Reading a Binder Against ATP Synthase Subunit Delta, Mutation by Mutation

The surface covered here is built mostly from helices, joined by two short loops. It is a mixed surface: greasy side chains such as isoleucine, valine, phenylalanine and methionine lie among many charged ones, both acidic and basic. The target is ATP synthase subunit delta from Eubacteriales, a part of the stalk that helps hold the enzyme's two halves together. The binder is a small protein of 73 residues: one helix, a long loop, then a second helix. Every structure and every outcome below is a computational prediction; nothing was measured at the bench.

Target sequence: MAELVSKTYSEALFEVAKEMKMIDSFQAEFEFVVSSFNDYPDFFEIFKTPKIDFEEKKKMIHEIFSDKISENLLNFIYVILDKKRGSDILEIKSAFDQRVDDYKGIAKVTVETVVPLTESQRSDITEKLAIKTGKQVVLNAIINKSLVGGMVIKMGDQVIDGSVKYKLEGMLEGLTQIIV
Starting binder sequence: MPEAYRGLSPFELAIVLRVEELKRKYGLENPEEFEGLEEEPQEDGEEGLTPEQRRLKRKINRKLRRERRKRNQ

Backbone model:
């Protein structure tokens, strides 16, 4: 249910952004808001708390952001507050970013290994994933020393856990069957 | 101005001062009194919204109703 709500809110914002041809500016503005919550945790807790009424929260958001973000994004945040969904705003942002990536044909992929990927390995994985997904792959390589061996490929909600001797082509085939 | 606020941009200062004001106004100086609490979601009510905000809220509500019907059918 929370995932449905977050995707629905993000879809509504994305449709407005697309109609106005302001997708990138909306994304940057939303990132600015979320970064402010991350940088000032008490600010985010005040935003979420049931102890403070909607009008006070709206006034706070207006005073802090009105000269930093567009009226369109301000209105969206006010609707989130009115619906008492402040605790969902990070998930809404994440779903919005995913929708922008999908629109631009970008697949963000995290690869976890015990040892660093070589540049040759990065290029090979990126190329094979781009062919399989039909998207521009942006690869984020992370060291995870708790792995026994092989690699873990994470793309969106999906995880492919490669064990010892797991072939890259097999992992890519599994992603294609799950994602598409 | 307390020294802890020195070097903050006007934007950062607005955040810190406004948060401190609301904490005092509502008696929330102890983090345990407000952290981790969540509001009960509310789907109806248009009090305090401008016409444009109400339009956006109704757009979201229509989409939520459509998605819920799809899942139930």
């Amino acid at each position: 249910m929370a995932e449905l709500v977050s995707k629905t809110y993000s879809e509504a914002l994305f449709e407005v952004a697309k109609e106005m041809k302001m997708i990138d500016s909306f994304q940057a503005e939303f990132e600015f808001v979320v970064s402010s919550f991350n940088d000032y945790p008490d600010f985010f807790e005040i935003f979420k708390t049931p102890k403070i009424d909607f009008e006070e929260k709206k006034k706070m958001i207006h005073e802090i952001f009105s000269d930093k973000i567009s009226e369109n994004l301000l209105n969206f945040i006010y609707v989130i507050l009115d619906k008492k969904r402040g605790s969902d705003i990070l998930e809404i942002k994440s779903a919005f970013d995913q929708r922008v990536d999908d629109y631009k044909g970008i697949a963000k992929v995290t690869v976890e290994t015990v040892v660093p990927l070589t540049e040759s390995q990065r290029s090979d994985i990126t190329e094979k994933l781009a062919i399989k997904t039909g998207k521009q792959v942006v690869l984020n390589a992370i060291i995870n020393k708790s792995l026994v061996g092989g690699m873990v490929i994470k793309m969106g909600d999906q995880v492919i856990d490669g064990s010892v001797k797991y072939k890259l082509e097999g992992m890519l085939e599994g992603l294609t069957q799950i994602i598409v | 101005m307390p020294e802890a606020y020195r070097g903050l941009s006007p934007f950062e200062l607005a955040i810190v001062l406004r948060v401190e004001e609301l904490k005092r106004k509502y008696g929330l100086e102890n983090p345990e009194e407000f952290e981790g609490l969540e509001e009960e979601p509310q789907e109806d009510g248009e009090e305090g919204l401008t016409p444009e905000q109400r339009r956006l809220k109704r757009k979201i509500n229509r989409k939520l109703r459509r998605e819920r019907r799809k899942r139930n059918q």

In the starting model, the binder's helix 1 lies near the target's Y40, D42, F43, E56, M60 and I64. Its loop runs past the target's E45, P50, K51 and I52 and on to K83 and D82. Its helix 2 sits against L4, T8, Y9, A12, E15, F76 and V79. Each round below alters the best design so far, called the incumbent, and compares the result with it.

Round 1. The mutation is E to Q at position 12, in the binder's helix 1. It ranks level with the incumbent, which stays. E12 packs against the target's Y40; Q12 keeps that packing and adds a hydrogen bond to the same tyrosine. Glutamine is about the size of glutamate but uncharged, so the contact probably changes too little to matter.

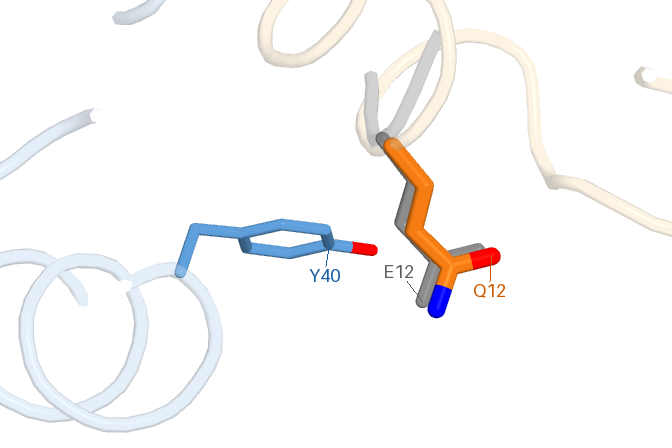
Close-up of E to Q at position 12 beside the target's Y40, with the old side chain in gray, the new one in orange and the target residue in blue. The close-ups each come from a single predicted structure, whose polar contacts are dashed; only those that persist from model to model count as bonds in the text.

Round 2. The mutation is M to P at position 1, in the loop that leads into helix 1. Computed binding is essentially unchanged, and the incumbent stays. Neither M1 nor P1 makes a lasting contact with the target, which is probably why the swap counts for so little.

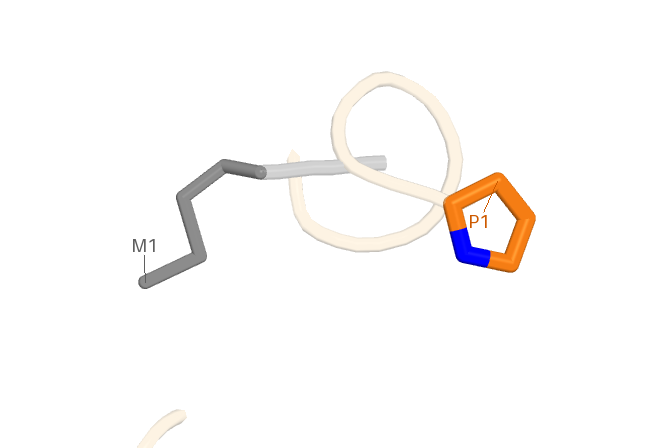
Close-up of M to P at position 1, with the old binder laid onto the new pose and no target residue near enough to be drawn.

Round 3. The mutation is E to S at position 38, in the binder's loop. The prediction separates it from the incumbent by next to nothing, so the incumbent stays. E38 packs against the target's S87, while the shorter S38 makes only slight contact with K48, P50 and S87. The old contact was a small one, so there was likely little to lose.

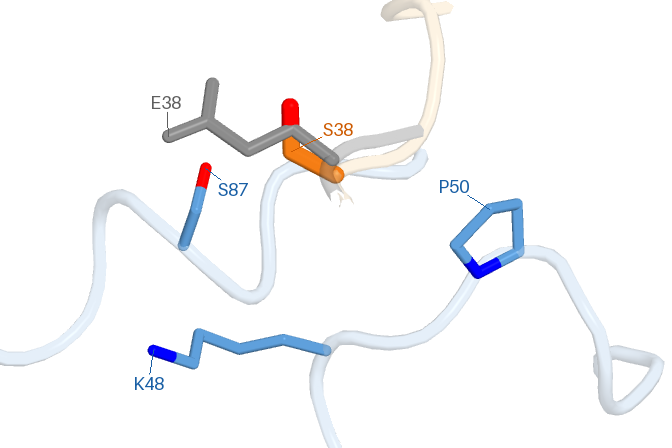
Close-up of E to S at position 38, with the target's K48, P50 and S87.

Round 4. The mutation is L to T at position 28, where the binder's helix 1 gives way to the loop. It scores below the incumbent, which stays. L28 rests on the target's K51 and I52. With T28 the model no longer settles on a trustworthy binding arrangement, so there are no new contacts to read. Threonine is smaller and more polar than leucine, and probably a weaker partner for I52.

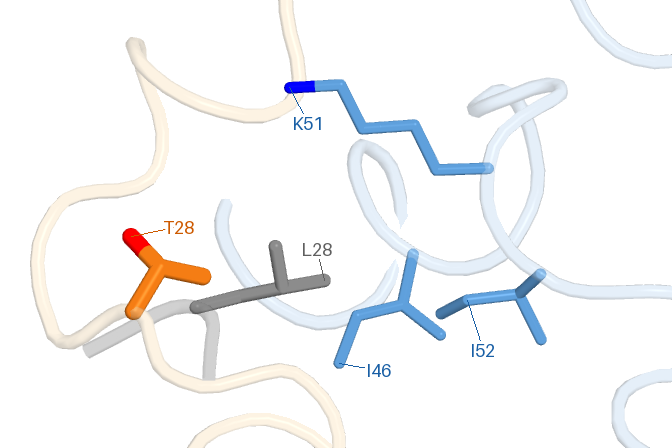
Close-up of L to T at position 28, with the target's I46, K51 and I52.

Round 5. Two mutations come together: E to D at position 12, in helix 1, and L to Y at position 56, in helix 2. The pair scores about the same as the incumbent, which stays. D12 packs against the target's Y40 as E12 did and adds a hydrogen bond to it. L56 packs on F76 and V79; Y56 keeps F76, gives up V79, reaches L13, V16 and N75, and hydrogen-bonds to the backbone of N72. Elsewhere, the loop loses backbone hydrogen bonds to K83 and K58. Gains and losses may roughly cancel, though the pair cannot show what either mutation does alone.

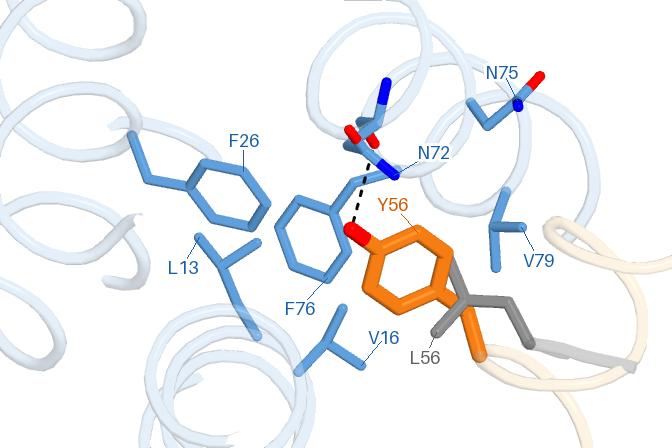
Close-up of L to Y at position 56, with the target's L13, V16, F26, N72, N75, F76 and V79.

Round 6. The mutation is L to W at position 56, in the binder's helix 2. The modelled interface neither improves nor deteriorates noticeably, and the incumbent stays. Where L56 sits on F76 and V79, W56 covers A12, L13, V16, N75 and F76. The larger ring finds more neighbors but leaves V79, and this mostly greasy pocket seems to accept either shape.

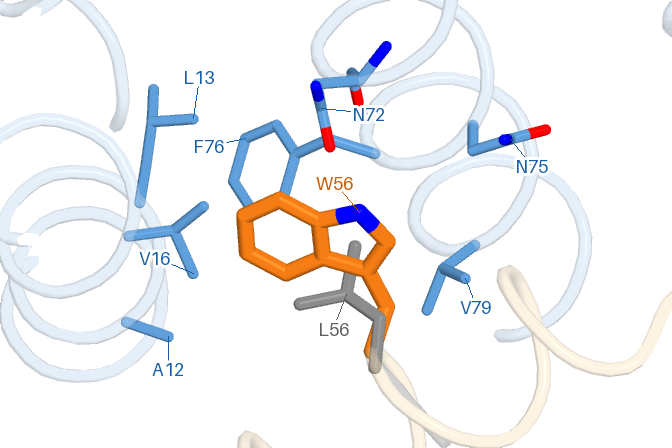
Close-up of L to W at position 56, with the target's A12, L13, V16, N72, N75, F76 and V79.

Round 7. The mutation is E to M at position 35, in the binder's loop. It ranks on a par with the incumbent, which stays. E35 packs against the target's E45 and lies near D42, another negative charge. M35 still packs on E45 without carrying a charge of its own. Easing that repulsion might be expected to help, but the prediction shows no clear benefit.

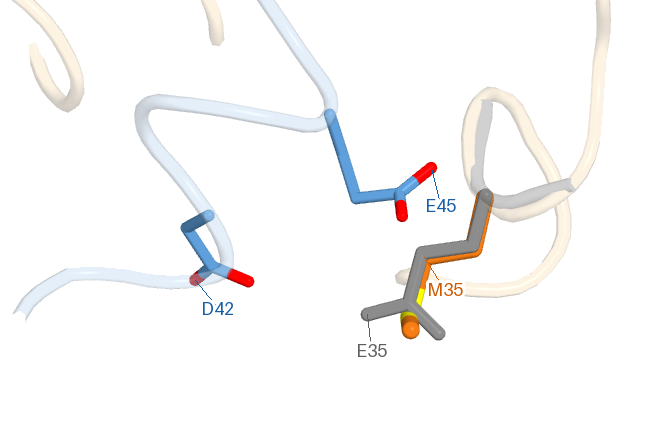
Close-up of E to M at position 35, with the target's D42 and E45.

Round 8. Two mutations come together, both in the binder's loop: L to E at position 28 and G to T at position 45. Together they are expected to hurt, and the incumbent stays. L28 lies on the target's K51 and I52, while G45 only grazes D82. The altered design gives no dependable bound model, so its contacts cannot be compared. A charged glutamate is probably a poor match for I52, but the share owed to T45 remains unknown.

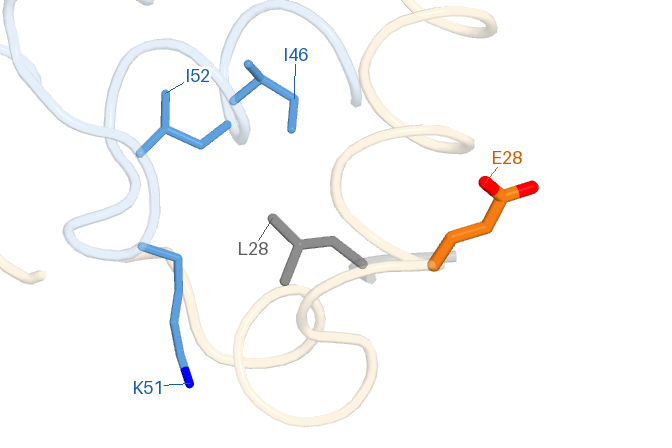
Close-up of L to E at position 28, the variant laid onto the earlier design's pose, with the target's I46, K51 and I52.

Round 9. The mutation is R to W at position 68, near the end of the binder's helix 2. It ranks lower than the incumbent, which stays. R68 lies close to the target's R85, a like charge, so removing it could have looked favorable. Instead, the model with W68 fails to commit to a reliable bound pose. The known contacts do not explain this result.

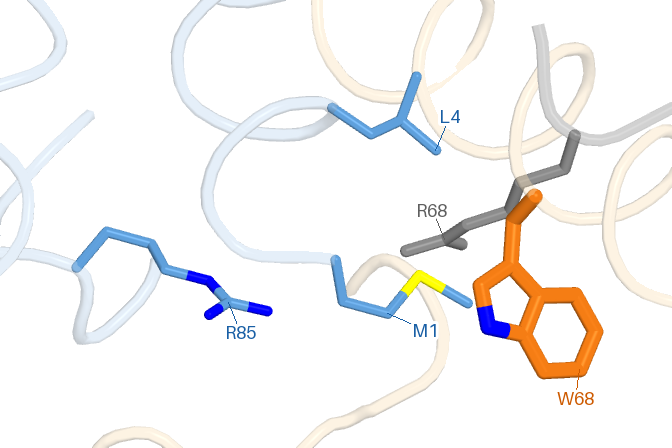
Close-up of R to W at position 68, with the target's M1, L4 and R85.

Round 10. The mutation is V to T at position 19, in the binder's helix 1. It ranks higher than the incumbent and takes its place. V19 packs on the target's D42 and F43; T19 keeps D42 and lets go of F43. Nearby, the binder's K23 now packs on I46. Threonine is more polar than valine, which may suit a neighbor as charged as D42, though the lost contact with F43 makes this only a partial explanation.

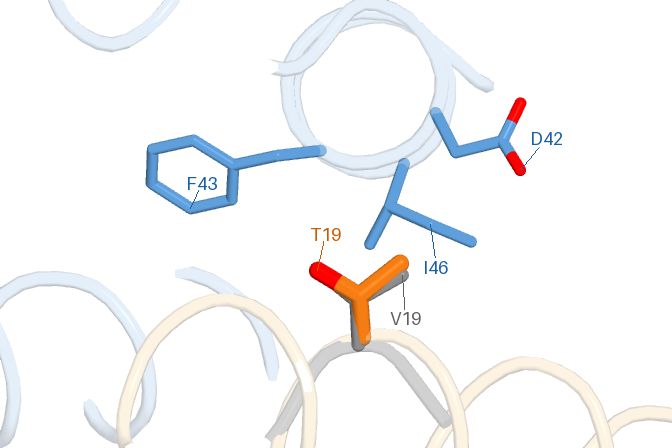
Close-up of V to T at position 19, with the target's D42, F43 and I46.

Round 11. Two mutations are added to the T19 design, both in the loop: L to F at position 28 and E to D at position 38. Computed binding goes down, and the incumbent stays. F28 holds on to K51 and I52 and also reaches I46 and T49. E38 had only a slight touch on P50, and D38 has no lasting contact. Meanwhile the binder's L37 loses P50 and K51, and its P41 loses R85. The bulkier ring may disturb the loop around it, but the pair does not isolate the cause.

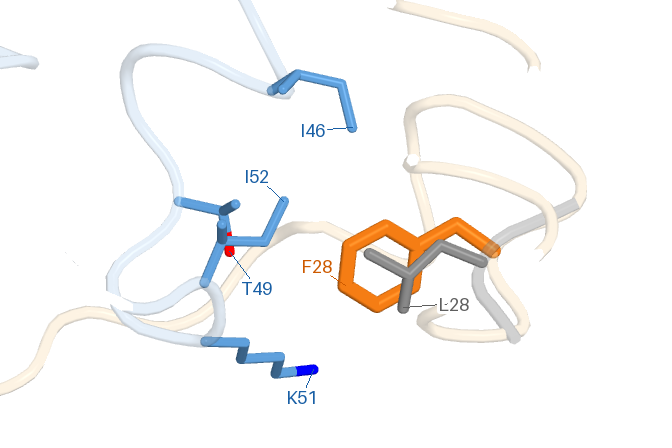
Close-up of L to F at position 28, with the target's I46, T49, K51 and I52.

Round 12. The mutation is I to A at position 60, in the binder's helix 2. It scores below the incumbent, which stays. I60 packs on the target's Y9 and A12. With A60 the prediction offers no bound arrangement worth trusting. Alanine is also nonpolar but much smaller, so it probably leaves this greasy spot underfilled.

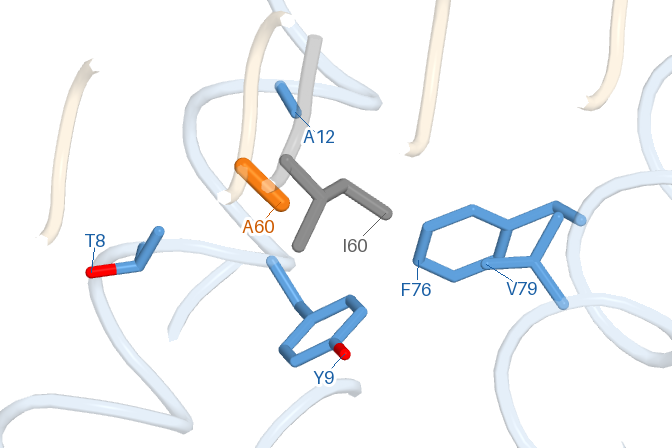
Close-up of I to A at position 60, with the target's T8, Y9, A12, F76 and V79.

Round 13. The mutation is K to A at position 57, in the binder's helix 2. The modelled interface improves by a large margin, and A57 joins T19 in the new incumbent. The binder's K57 packs on the target's V79, D82 and K83 and forms a salt bridge with D82. A57 keeps only V79. The gain comes despite the lost salt bridge; one plausible reason is that the old lysine also sat against K83, which carries the same charge.

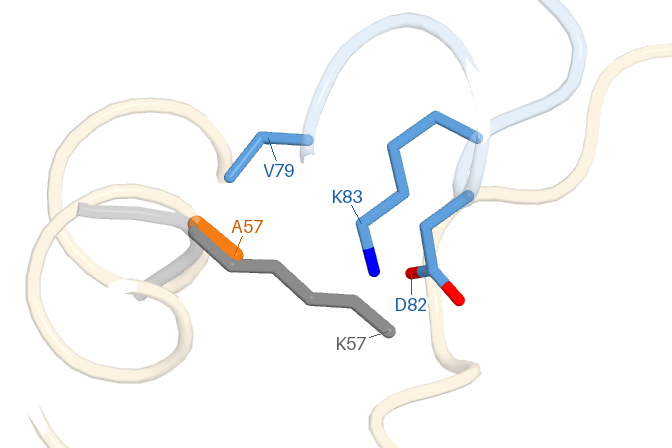
Close-up of K to A at position 57, with the target's V79, D82 and K83.

Round 14. The mutation is L to K at position 49, at the end of the binder's loop. It ranks far lower than the incumbent, which stays. L49 packs on the target's D82, and K49 forms a salt bridge with that same residue. Farther along the loop, L28 loses its contact with K51 and E35 its contact with E45, while new backbone hydrogen bonds reach K51 and T49. Opposite charges alone evidently do not make up for the loss of leucine in this model, and the local contacts do not fully say why.

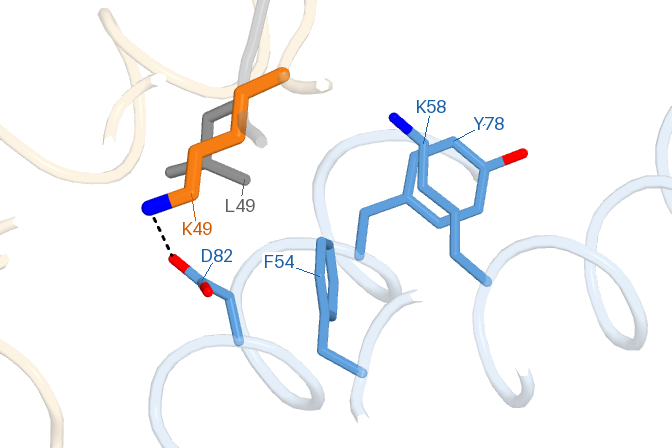
Close-up of L to K at position 49, with the target's F54, K58, Y78 and D82.

Round 15. The mutation is E to D at position 43, in the binder's loop. Computed binding holds steady, and the incumbent stays. Both E43 and D43 form a salt bridge with the target's R85, and the backbone at this position hydrogen-bonds to K83 in either case. The backbone hydrogen bond from G48 to K58 disappears. Aspartate carries the same charge on a shorter side chain, so a near tie is unsurprising.

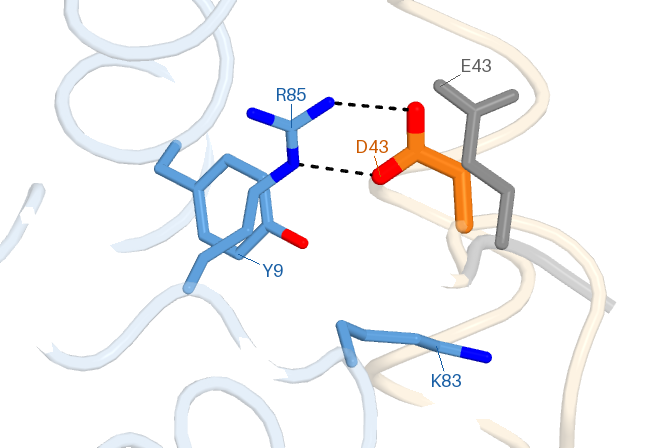
Close-up of E to D at position 43, with the target's Y9, K83 and R85.

Round 16. Two mutations come together in the loop: E to D at position 43, as before, and G to S at position 45. The pair is expected to help, and both enter the new incumbent. D43 again keeps the salt bridge with R85 and the backbone hydrogen bond to K83. G45 only brushes D82 and K83, whereas S45 packs on D82 and hydrogen-bonds to both its side chain and its backbone. Because D43 alone made no real difference, the gain seems to depend on S45, whose polar side chain suits D82. S45 without D43 remains untested.

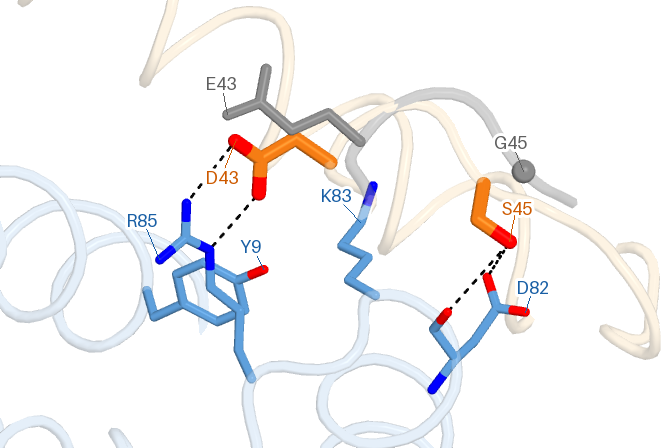
Close-up of E to D at position 43 and G to S at position 45, with the target's Y9, D82, K83 and R85.

Round 17. Two mutations come together: A to R at position 14, in helix 1, and L to Y at position 28, at the start of the loop. Computed binding goes down sharply, and the incumbent stays. A14 makes only light contact with I64; R14 forms a salt bridge with D67 and hydrogen bonds to the backbone of E63 and I64. Y28 keeps K51 and gains I46, but gives up I52. The binder's Y26 also loses E56, and its E35 loses E45. The new polar contacts do not rescue the design, and the pair leaves open which mutation does the harm.

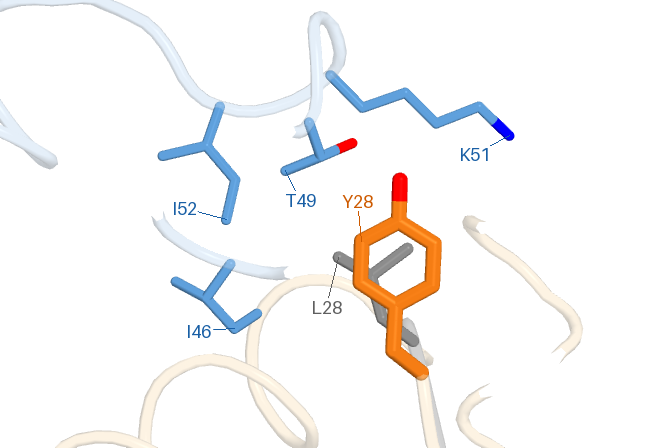
Close-up of L to Y at position 28, with the target's I46, T49, K51 and I52.

Round 18. The mutation is E to W at position 40, in the binder's loop. It scores below the incumbent, which stays. Both E40 and W40 have only a passing touch on the target's K84, so the large ring gains nothing there. Nearby, E35 loses its packing on E45, and G36 loses its backbone hydrogen bond to the same residue. Tryptophan's bulk may unsettle the loop, but the contacts do not prove it.

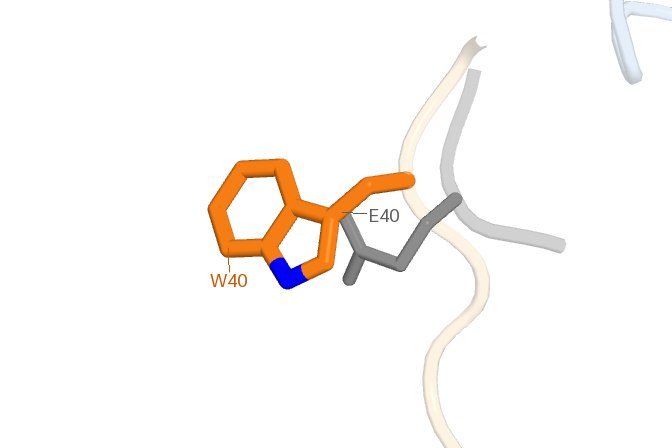
Close-up of E to W at position 40, with no target residue near enough to be drawn.

The best design overall is therefore the one from round 16. It carries T19, D43, S45 and A57, and is predicted to bind far better than the starting design.

Final binder sequence: MPEAYRGLSPFELAIVLRTEELKRKYGLENPEEFEGLEEEPQDDSEEGLTPEQRRLARKINRKLRRERRKRNQ

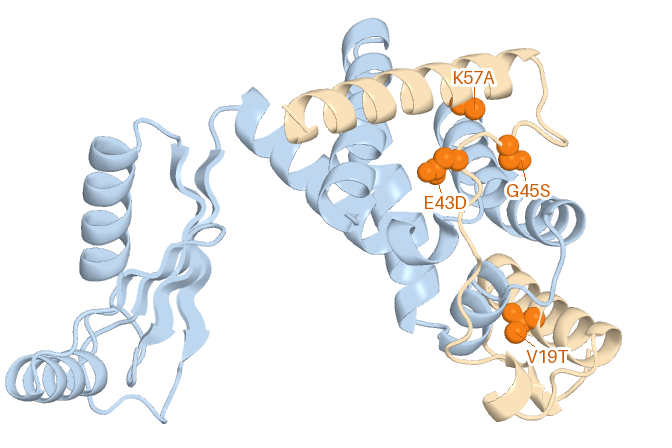
The whole final complex, with the target in pale blue, the binder in pale orange and the side chains that differ from the start shown as orange spheres.

What does this target want from a binder? The predictions favor greasy side chains at a few key places. Position 28 should stay leucine, against K51 and I52: threonine alone ranks lower, and glutamate, phenylalanine and tyrosine all appear in designs that lose ground, though each came with a second mutation. Position 60 wants the bulk of isoleucine against Y9 and A12, not alanine. Position 49 wants leucine, even though lysine can pair with D82. Position 56 is more forgiving, since tryptophan ranks level with leucine, as does tyrosine when paired with D12.

Near charged residues, small changes can count. The predictions favor threonine at position 19, beside D42, and alanine at position 57, where lysine would meet both D82 and K83. They also favor serine at position 45, within reach of D82, at least alongside D43. At position 43 either acid can pair with R85.

Other charged contacts in the final model look sensible but were never tested: K59 and K63 with E15, K63 with E11, K23 with D42, K25 with E56, and R18 with E63. Positions 1, 12 and 35 tolerated the changes tried, as position 38 did with serine.

What should be avoided? The predictions argue against tryptophan at positions 40 and 68, the latter for reasons the contacts do not reveal. They also caution against judging a mutation by its new contacts alone: K49 gained a salt bridge and still ranked far lower, while A57 lost one and ranked far higher.